The only cysteine in the target, a glutaredoxin domain-containing protein from Pseudomonas alcaligenes, lay on a loop at one end of the site, near an arginine and an exposed strand. The designs were 91-residue minibinders. All structures and outcomes here were computed, and each verdict on binding came from a prediction of interface quality rather than an experiment.

Target sequence: MKKILLLAALLALGHKGWTYYQAQNVQPRYAHDYLAVYGRDSCGYTQGTLQALRQAGVRFEYLNIDDPAVADGLHARMTAQGIDTRHYLLPVVDLSDEISVRPNNAELVRAARAQSL

Starting binder: EDIIEEIYEYLPEDVYASEDDDRVVFRLSKNYYLVIRKEGDIFSIILYSNEDNKELYKFEIKSDEEKDRVKKKYLEKVKEIYEEVKELESQ

Predicted structure:
């Protein structure tokens, strides 16, 4: 009876490990440090973030969320991190696999500079 | 808003929305987007084709009508557009 309980516990841990492994199979956009900004041209918040990054001289990549391939890739990473993909505010920012929704621009600039971006 | 939530209840679970300052954009499919926005007293519904890079439909409702009636017209139009998108993609 004790061995059956131990087996059940090991199976439960194995299942959690497998589920966690599958969530972690989603890779960061790049293996190196990076900043990706997802949004669209008509979004004032998106343009405000881009302007703050440009004024600070931060290296970043701007991606149009309305491109299906762009959205699919971002959503896979958001889902893997438990971030809601059904309805979200723009911009969404991916700083070296740390995803933030509509972050504070000054704090984003500081975090990016800390990574020499 | 409660209209956005009712739109979500009608649409399949795999439809998602991203929100700008003044609009919500629903991705209905790979090629078709539904844009919901309020500009003062005007509520707009726009069907956008990503592949053609243009608006296919634009429907506007003035909010001078009773709120429940405005919402019902909005939902009915969303349903019509979504059915048309399904037909377009089945071709």
């Amino acid at each position: 009876m004790k061995k059956i309980l131990l087996l059940a516990a090991l199976l439960a841990l194995g299942h959690k490990g497998w589920t966690y492994y599958q969530a972690q199979n989603v890779q960061p956009r790049y293996a190196h440090d990076y900043l990706a900004v997802y949004g669209r041209d008509s979004c004032g918040y998106t343009q405000g973030t881009l302007q703050a990054l440009r004024q600070a001289g931060v290296r970043f990549e701007y991606l149009n969320i309305d491109d299906p391939a762009v959205a699919d890739g971002l959503h896979a990473r958001m889902t893997a991190q438990g971030i809601d993909t059904r309805h979200y505010l723009l911009p969404v920012v991916d700083l070296s696999d740390e995803i933030s929704v509509r972050p504070n621009n000054a704090e984003l600039v500081r975090a990016a500079r800390a990574q020499s971006l | 808003e409660d209209i956005i939530e009712e739109i979500y209840e009608y649409l399949p679970e795999d439809v998602y929305a991203s929100e700008d300052d003044d609009r919500v954009v629903f991705r209905l499919s790979k090629n078709y987007y539904l844009v919901i926005r309020k500009e003062g007293d005007i509520f707009s519904i726009i069907l956008y084709s990503n592949e053609d890079n243009k608006e296919l439909y634009k429907f506007e409702i003035k909010s001078d009508e009773e709120k429940d009636r405005v919402k019902k017209k909005y939902l009915e139009k969303v349903k019509e557009i979504y059915e048309e998108v399904k037909e377009l993609e089945s071709q």

The binder's first strand paired with target residues R86 to L90, and the following loop reached target R40 and the cysteine, C43. The binder's first helix lay against target R86 and H87. Every substitution was made in the binder, on the running best.

## Step 1: E19V

E19V ranked lower than the starting design. Binder E19, in the first strand, had hydrogen-bonded to target H87, packed against H87 and L89, and paired its backbone with Y88 and L90. Valine suits strands but has no polar side-chain group to offer H87. The variant could not be placed reliably, so that explanation remained an inference.

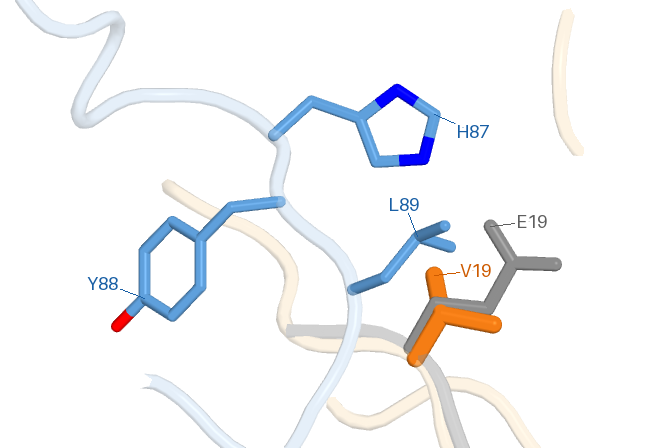
E19V beside target H87, Y88 and L89, with the old side chain gray, the new one orange and target residues blue. The close-ups each come from a single predicted structure, whose polar contacts are dashed; the text counts only contacts that most of the models share.

## Step 2: E19K

E19K was predicted to diminish binding, and its placement was also uncertain. Lysine kept a long side chain but reversed the charge. Unlike glutamate, it cannot accept a hydrogen bond from target H87, which may have mattered.

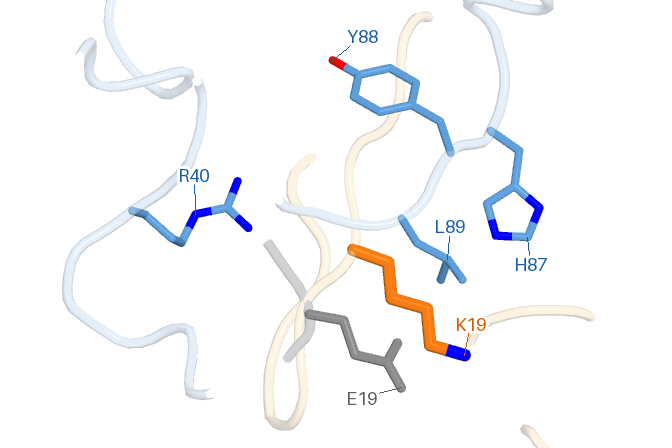
E19K with target R40, H87, Y88 and L89.

## Step 3: D20Y

With D20Y, the design ranked far lower. Binder D20, in the loop after the first strand, had formed a salt bridge with target R40, hydrogen-bonded to S42 and touched C43. No dependable complex emerged with tyrosine, whose bulky, neutral ring was probably a poor replacement for a carboxylate in this polar corner.

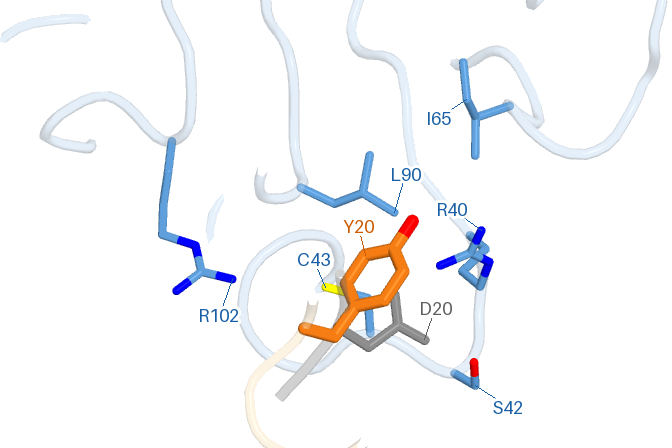
D20Y laid onto the earlier design's pose, with target R40, S42, C43, I65, L90 and R102.

## Step 4: I4V+K30D

I4V+K30D ranked higher and became the running best. In the binder's first helix, V4 packed against target H87, which I4 had only grazed. In a binder loop, D30 likewise settled against target P68, where K30 had made little contact. Both shorter side chains may have allowed a closer fit, but their contributions could not be separated.

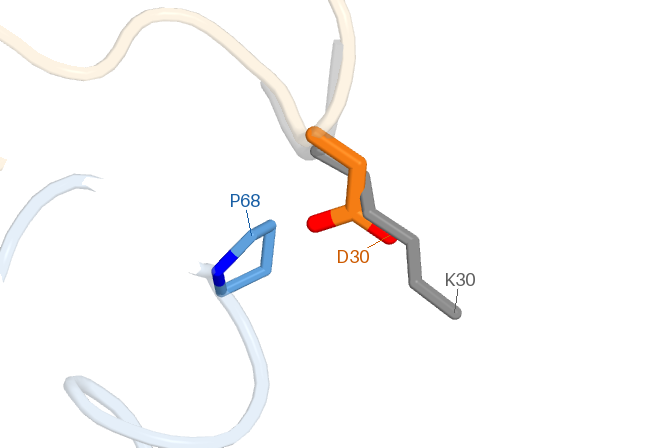
K30D next to target P68.

## Step 5: E19I

E19I was predicted to diminish binding sharply. In the running best, binder E19 retained its earlier contacts and also had a backbone hydrogen bond to target R102. Isoleucine left the complex without a trustworthy arrangement. As with valine, a branched hydrocarbon seemed unable to replace the polar contact with target H87.

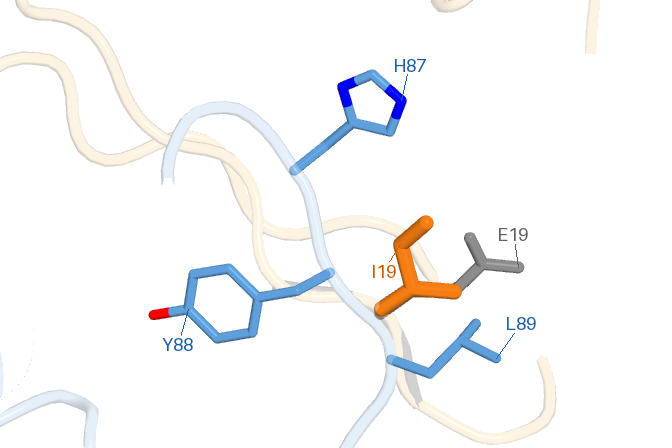
E19I with target H87, Y88 and L89.

## Step 6: Y16D+S18M

Y16D+S18M ranked far below the running best. In the first strand, binder Y16 had rested against target H75, R86 and Y88, while S18 had hydrogen-bonded to R40 and packed against Y88 and L90. The pair removed an aromatic surface and a small hydroxyl group. Either loss could have mattered, and the binder's position was too uncertain to say more.

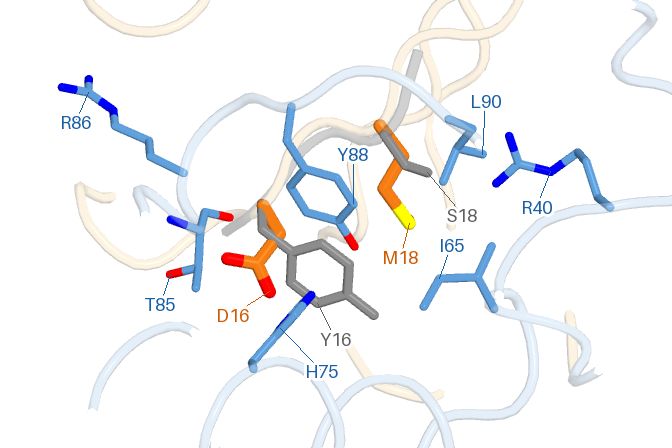
Y16D+S18M with target R40, I65, H75, T85, R86, Y88 and L90.

## Step 7: A17E+R27H

A large drop in binding was predicted for A17E+R27H. Binder A17 had paired its backbone with target R86 and Y88 and touched H87. Binder R27, in the second strand, had contacted target P68 and formed a salt bridge with D72. Glutamate may have crowded the strand pairing, or the shorter, mostly neutral histidine may have lost the bridge. No reliable model distinguished these possibilities.

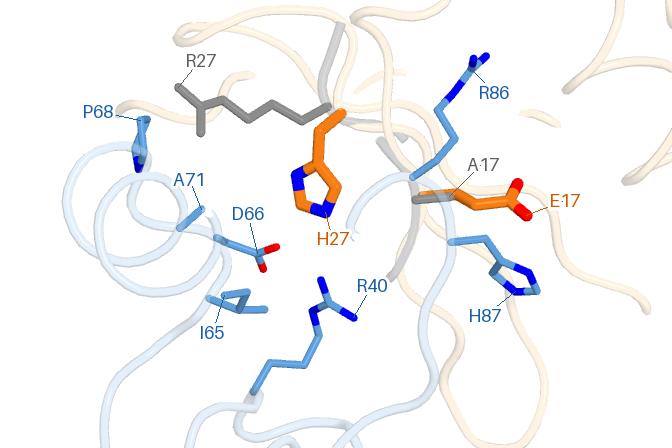
A17E+R27H with target R40, I65, D66, P68, A71, R86 and H87.

## Step 8: S18D

S18D ranked lower. Aspartate turned the hydrogen bond with target R40 into a salt bridge and still packed against Y88 and L90. However, binder D20 lost its packing against R40 and its hydrogen bond to S42, and binder Y16 lost contact with Y88. A second carboxylate may have competed with D20 for the same arginine, so a new salt bridge need not improve the whole interface.

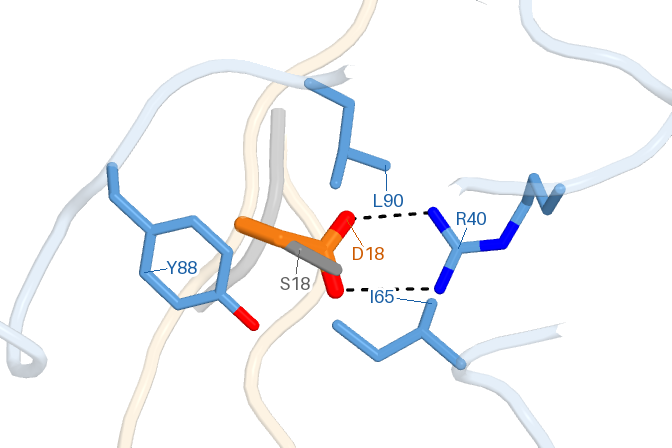
S18D with target R40, I65, Y88 and L90.

## Step 9: E19M+D21Y

The pair E19M+D21Y ranked much lower, with no convincing placement. Methionine removed the carboxylate that had bonded to target H87. Tyrosine replaced binder D21, a loop residue that had hydrogen-bonded to the backbone of target G44 and packed against Y45. Aspartate suits the exposed backbone amides at the start of a helix, but the cost of losing it could not be isolated.

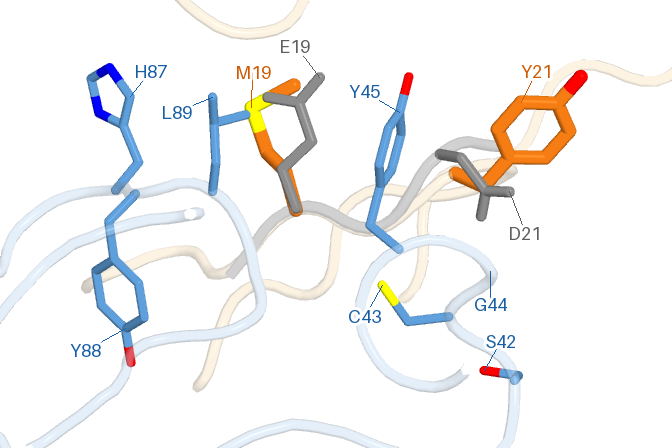
E19M+D21Y with target S42, C43, G44, Y45, H87, Y88 and L89.

## Step 10: A17N+D21V

A17N+D21V was predicted to diminish binding greatly. Asparagine added bulk at binder position 17, beside target H87, and valine removed the hydrogen-bond acceptor near target G44. The complex was again poorly defined, and either substitution might have been responsible.

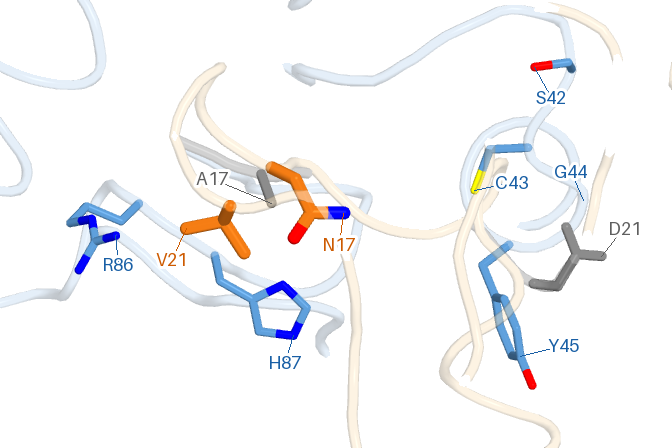
A17N+D21V with target S42, C43, G44, Y45, R86 and H87.

## Step 11: Y8L

Y8L was predicted to boost binding and was carried forward. Binder Y8, in the first helix, had packed against target R86 and hydrogen-bonded to its backbone. Leucine packed against both R86 and H87 and bonded to R86 through its own backbone. The backbones of binder L11 and P12 also gained hydrogen bonds to R86, and binder E5 gained one to H87. The smaller side chain apparently let the arginine nestle against the end of the helix.

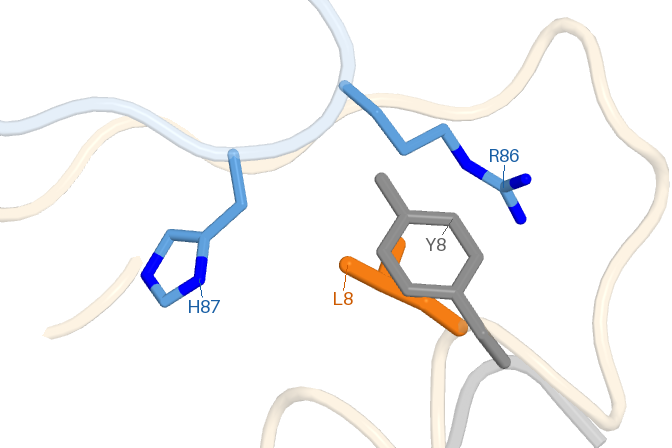
Y8L beside target R86 and H87.

## Step 12: Y16N+E19H

Y16N+E19H ranked below the running best. Binder H19 preserved the strand pairing and the hydrogen bond to target H87, but lost the backbone bond to R102. Binder N16 still touched target H75 and bonded to the backbone of T85, while giving up the tyrosine's packing against R86 and Y88. Elsewhere, binder D21 gained contacts with target G44 and Y45, but binder D30 and Y33 lost theirs with P68 and D66. This suggested a shift of the binder that could not be assigned to either substitution.

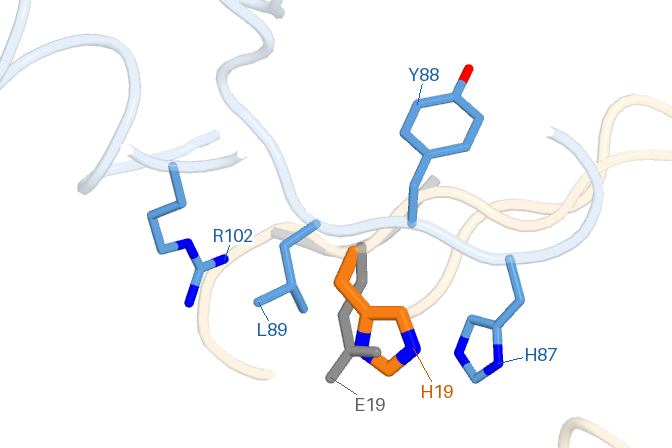
E19H with target H87, Y88, L89 and R102.

## Step 13: S18T

S18T ranked higher, giving a new running best. Like serine, threonine hydrogen-bonded to target R40 and packed against Y88 and L90, while binder Y16 lost its contact with Y88. These contacts did not explain the gain. Threonine's preference for strands may have helped, along with a hydroxyl that met R40 without adding charge.

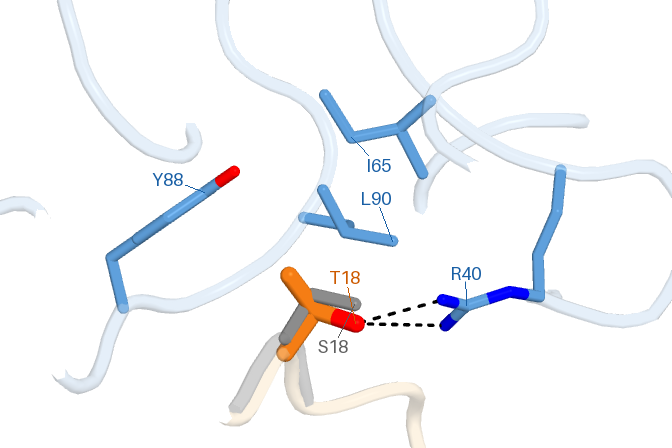
S18T with target R40, I65, Y88 and L90.

## Step 14: D20E+V25A

A boost in binding was predicted for D20E+V25A, and both substitutions were kept. Binder E20 retained the aspartate's contacts, added packing against target S42 and hydrogen-bonded to the backbone of C43. In the second strand, A25 only brushed target R40, where V25 had packed. Binder Y33, in the third strand, now hydrogen-bonded to R40 and to the side chain of target D66, whose backbone bonded to binder R27 instead. Longer reach at position 20 and more room at 25 may have worked together, though neither was tried alone.

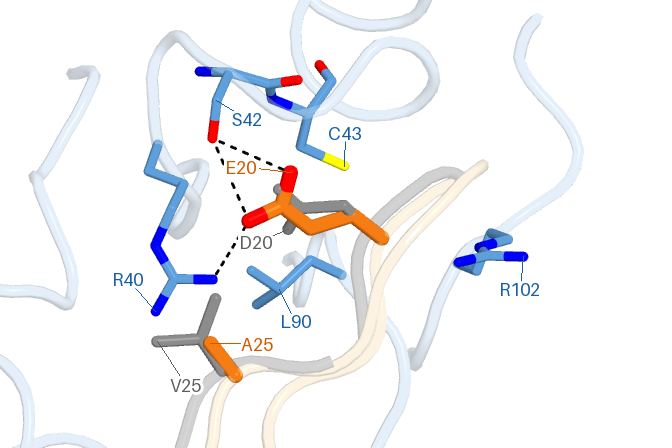
D20E+V25A with target R40, S42, C43, L90 and R102.

## Step 15: E5D

E5D left the ranking essentially unchanged and was not kept. Binder E5, in the first helix, had hydrogen-bonded to target H87, which the shorter aspartate scarcely reached. That bond seemed to contribute little.

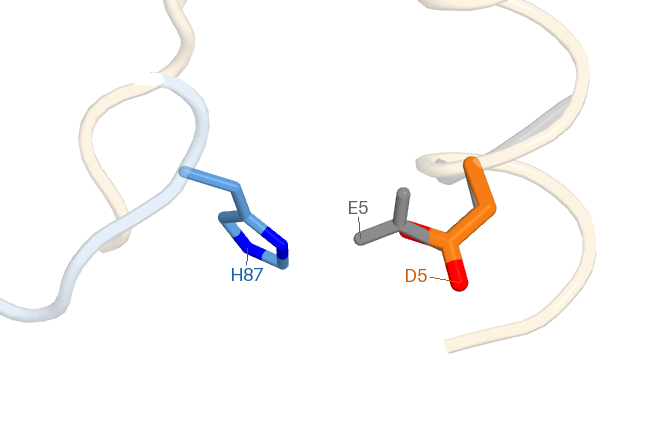
E5D near target H87.

## Step 16: E13K

E13K ranked about level with the running best, which stayed in place. This binder loop position bonded to target R86 through its backbone, and lysine preserved the bond. Its positive charge came close to R86 without an evident penalty, perhaps because the flexible side chain could turn toward solvent.

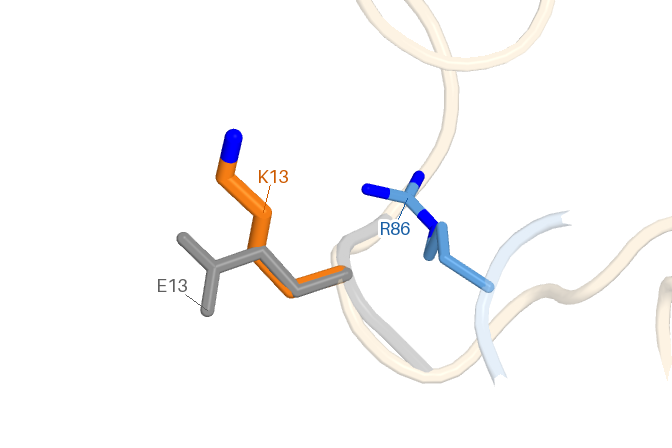
E13K near target R86.

## What the target asked of a binder

The overall best design came from step 14 and carried I4V+Y8L+S18T+D20E+V25A+K30D. It ranked far higher than the start, and its interface was predicted with confidence.

Final binder: EDIVEEILEYLPEDVYATEEDDRVAFRLSDNYYLVIRKEGDIFSIILYSNEDNKELYKFEIKSDEEKDRVKKKYLEKVKEIYEEVKELESQ

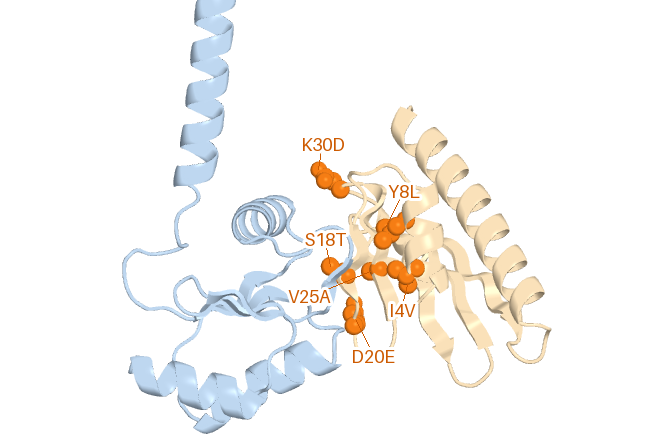
The final complex, with the target pale blue, the binder pale orange and side chains that differ from the start as orange spheres.

The predictions favored a binder strand paired with target R86 to L90, with glutamate at binder position 19 to meet H87 and threonine at 18 to meet R40. Tyrosine at 16, alanine at 17 and aspartate at 21 were also preferred, although they were replaced only in pairs of substitutions.

Around target R40, S42 and C43, the models favored a carboxylate at binder position 20, best as glutamate combined with alanine at 25. At target R86, they preferred leucine at 8, with nearby backbone groups accepting hydrogen bonds. Valine at 4 and aspartate at 30 helped as a pair, while positions 5 and 13 tolerated the changes tried.

The predictions argued against hydrophobic or positively charged side chains at 19, a bulky ring at 20, and a second carboxylate competing for target R40 from position 18.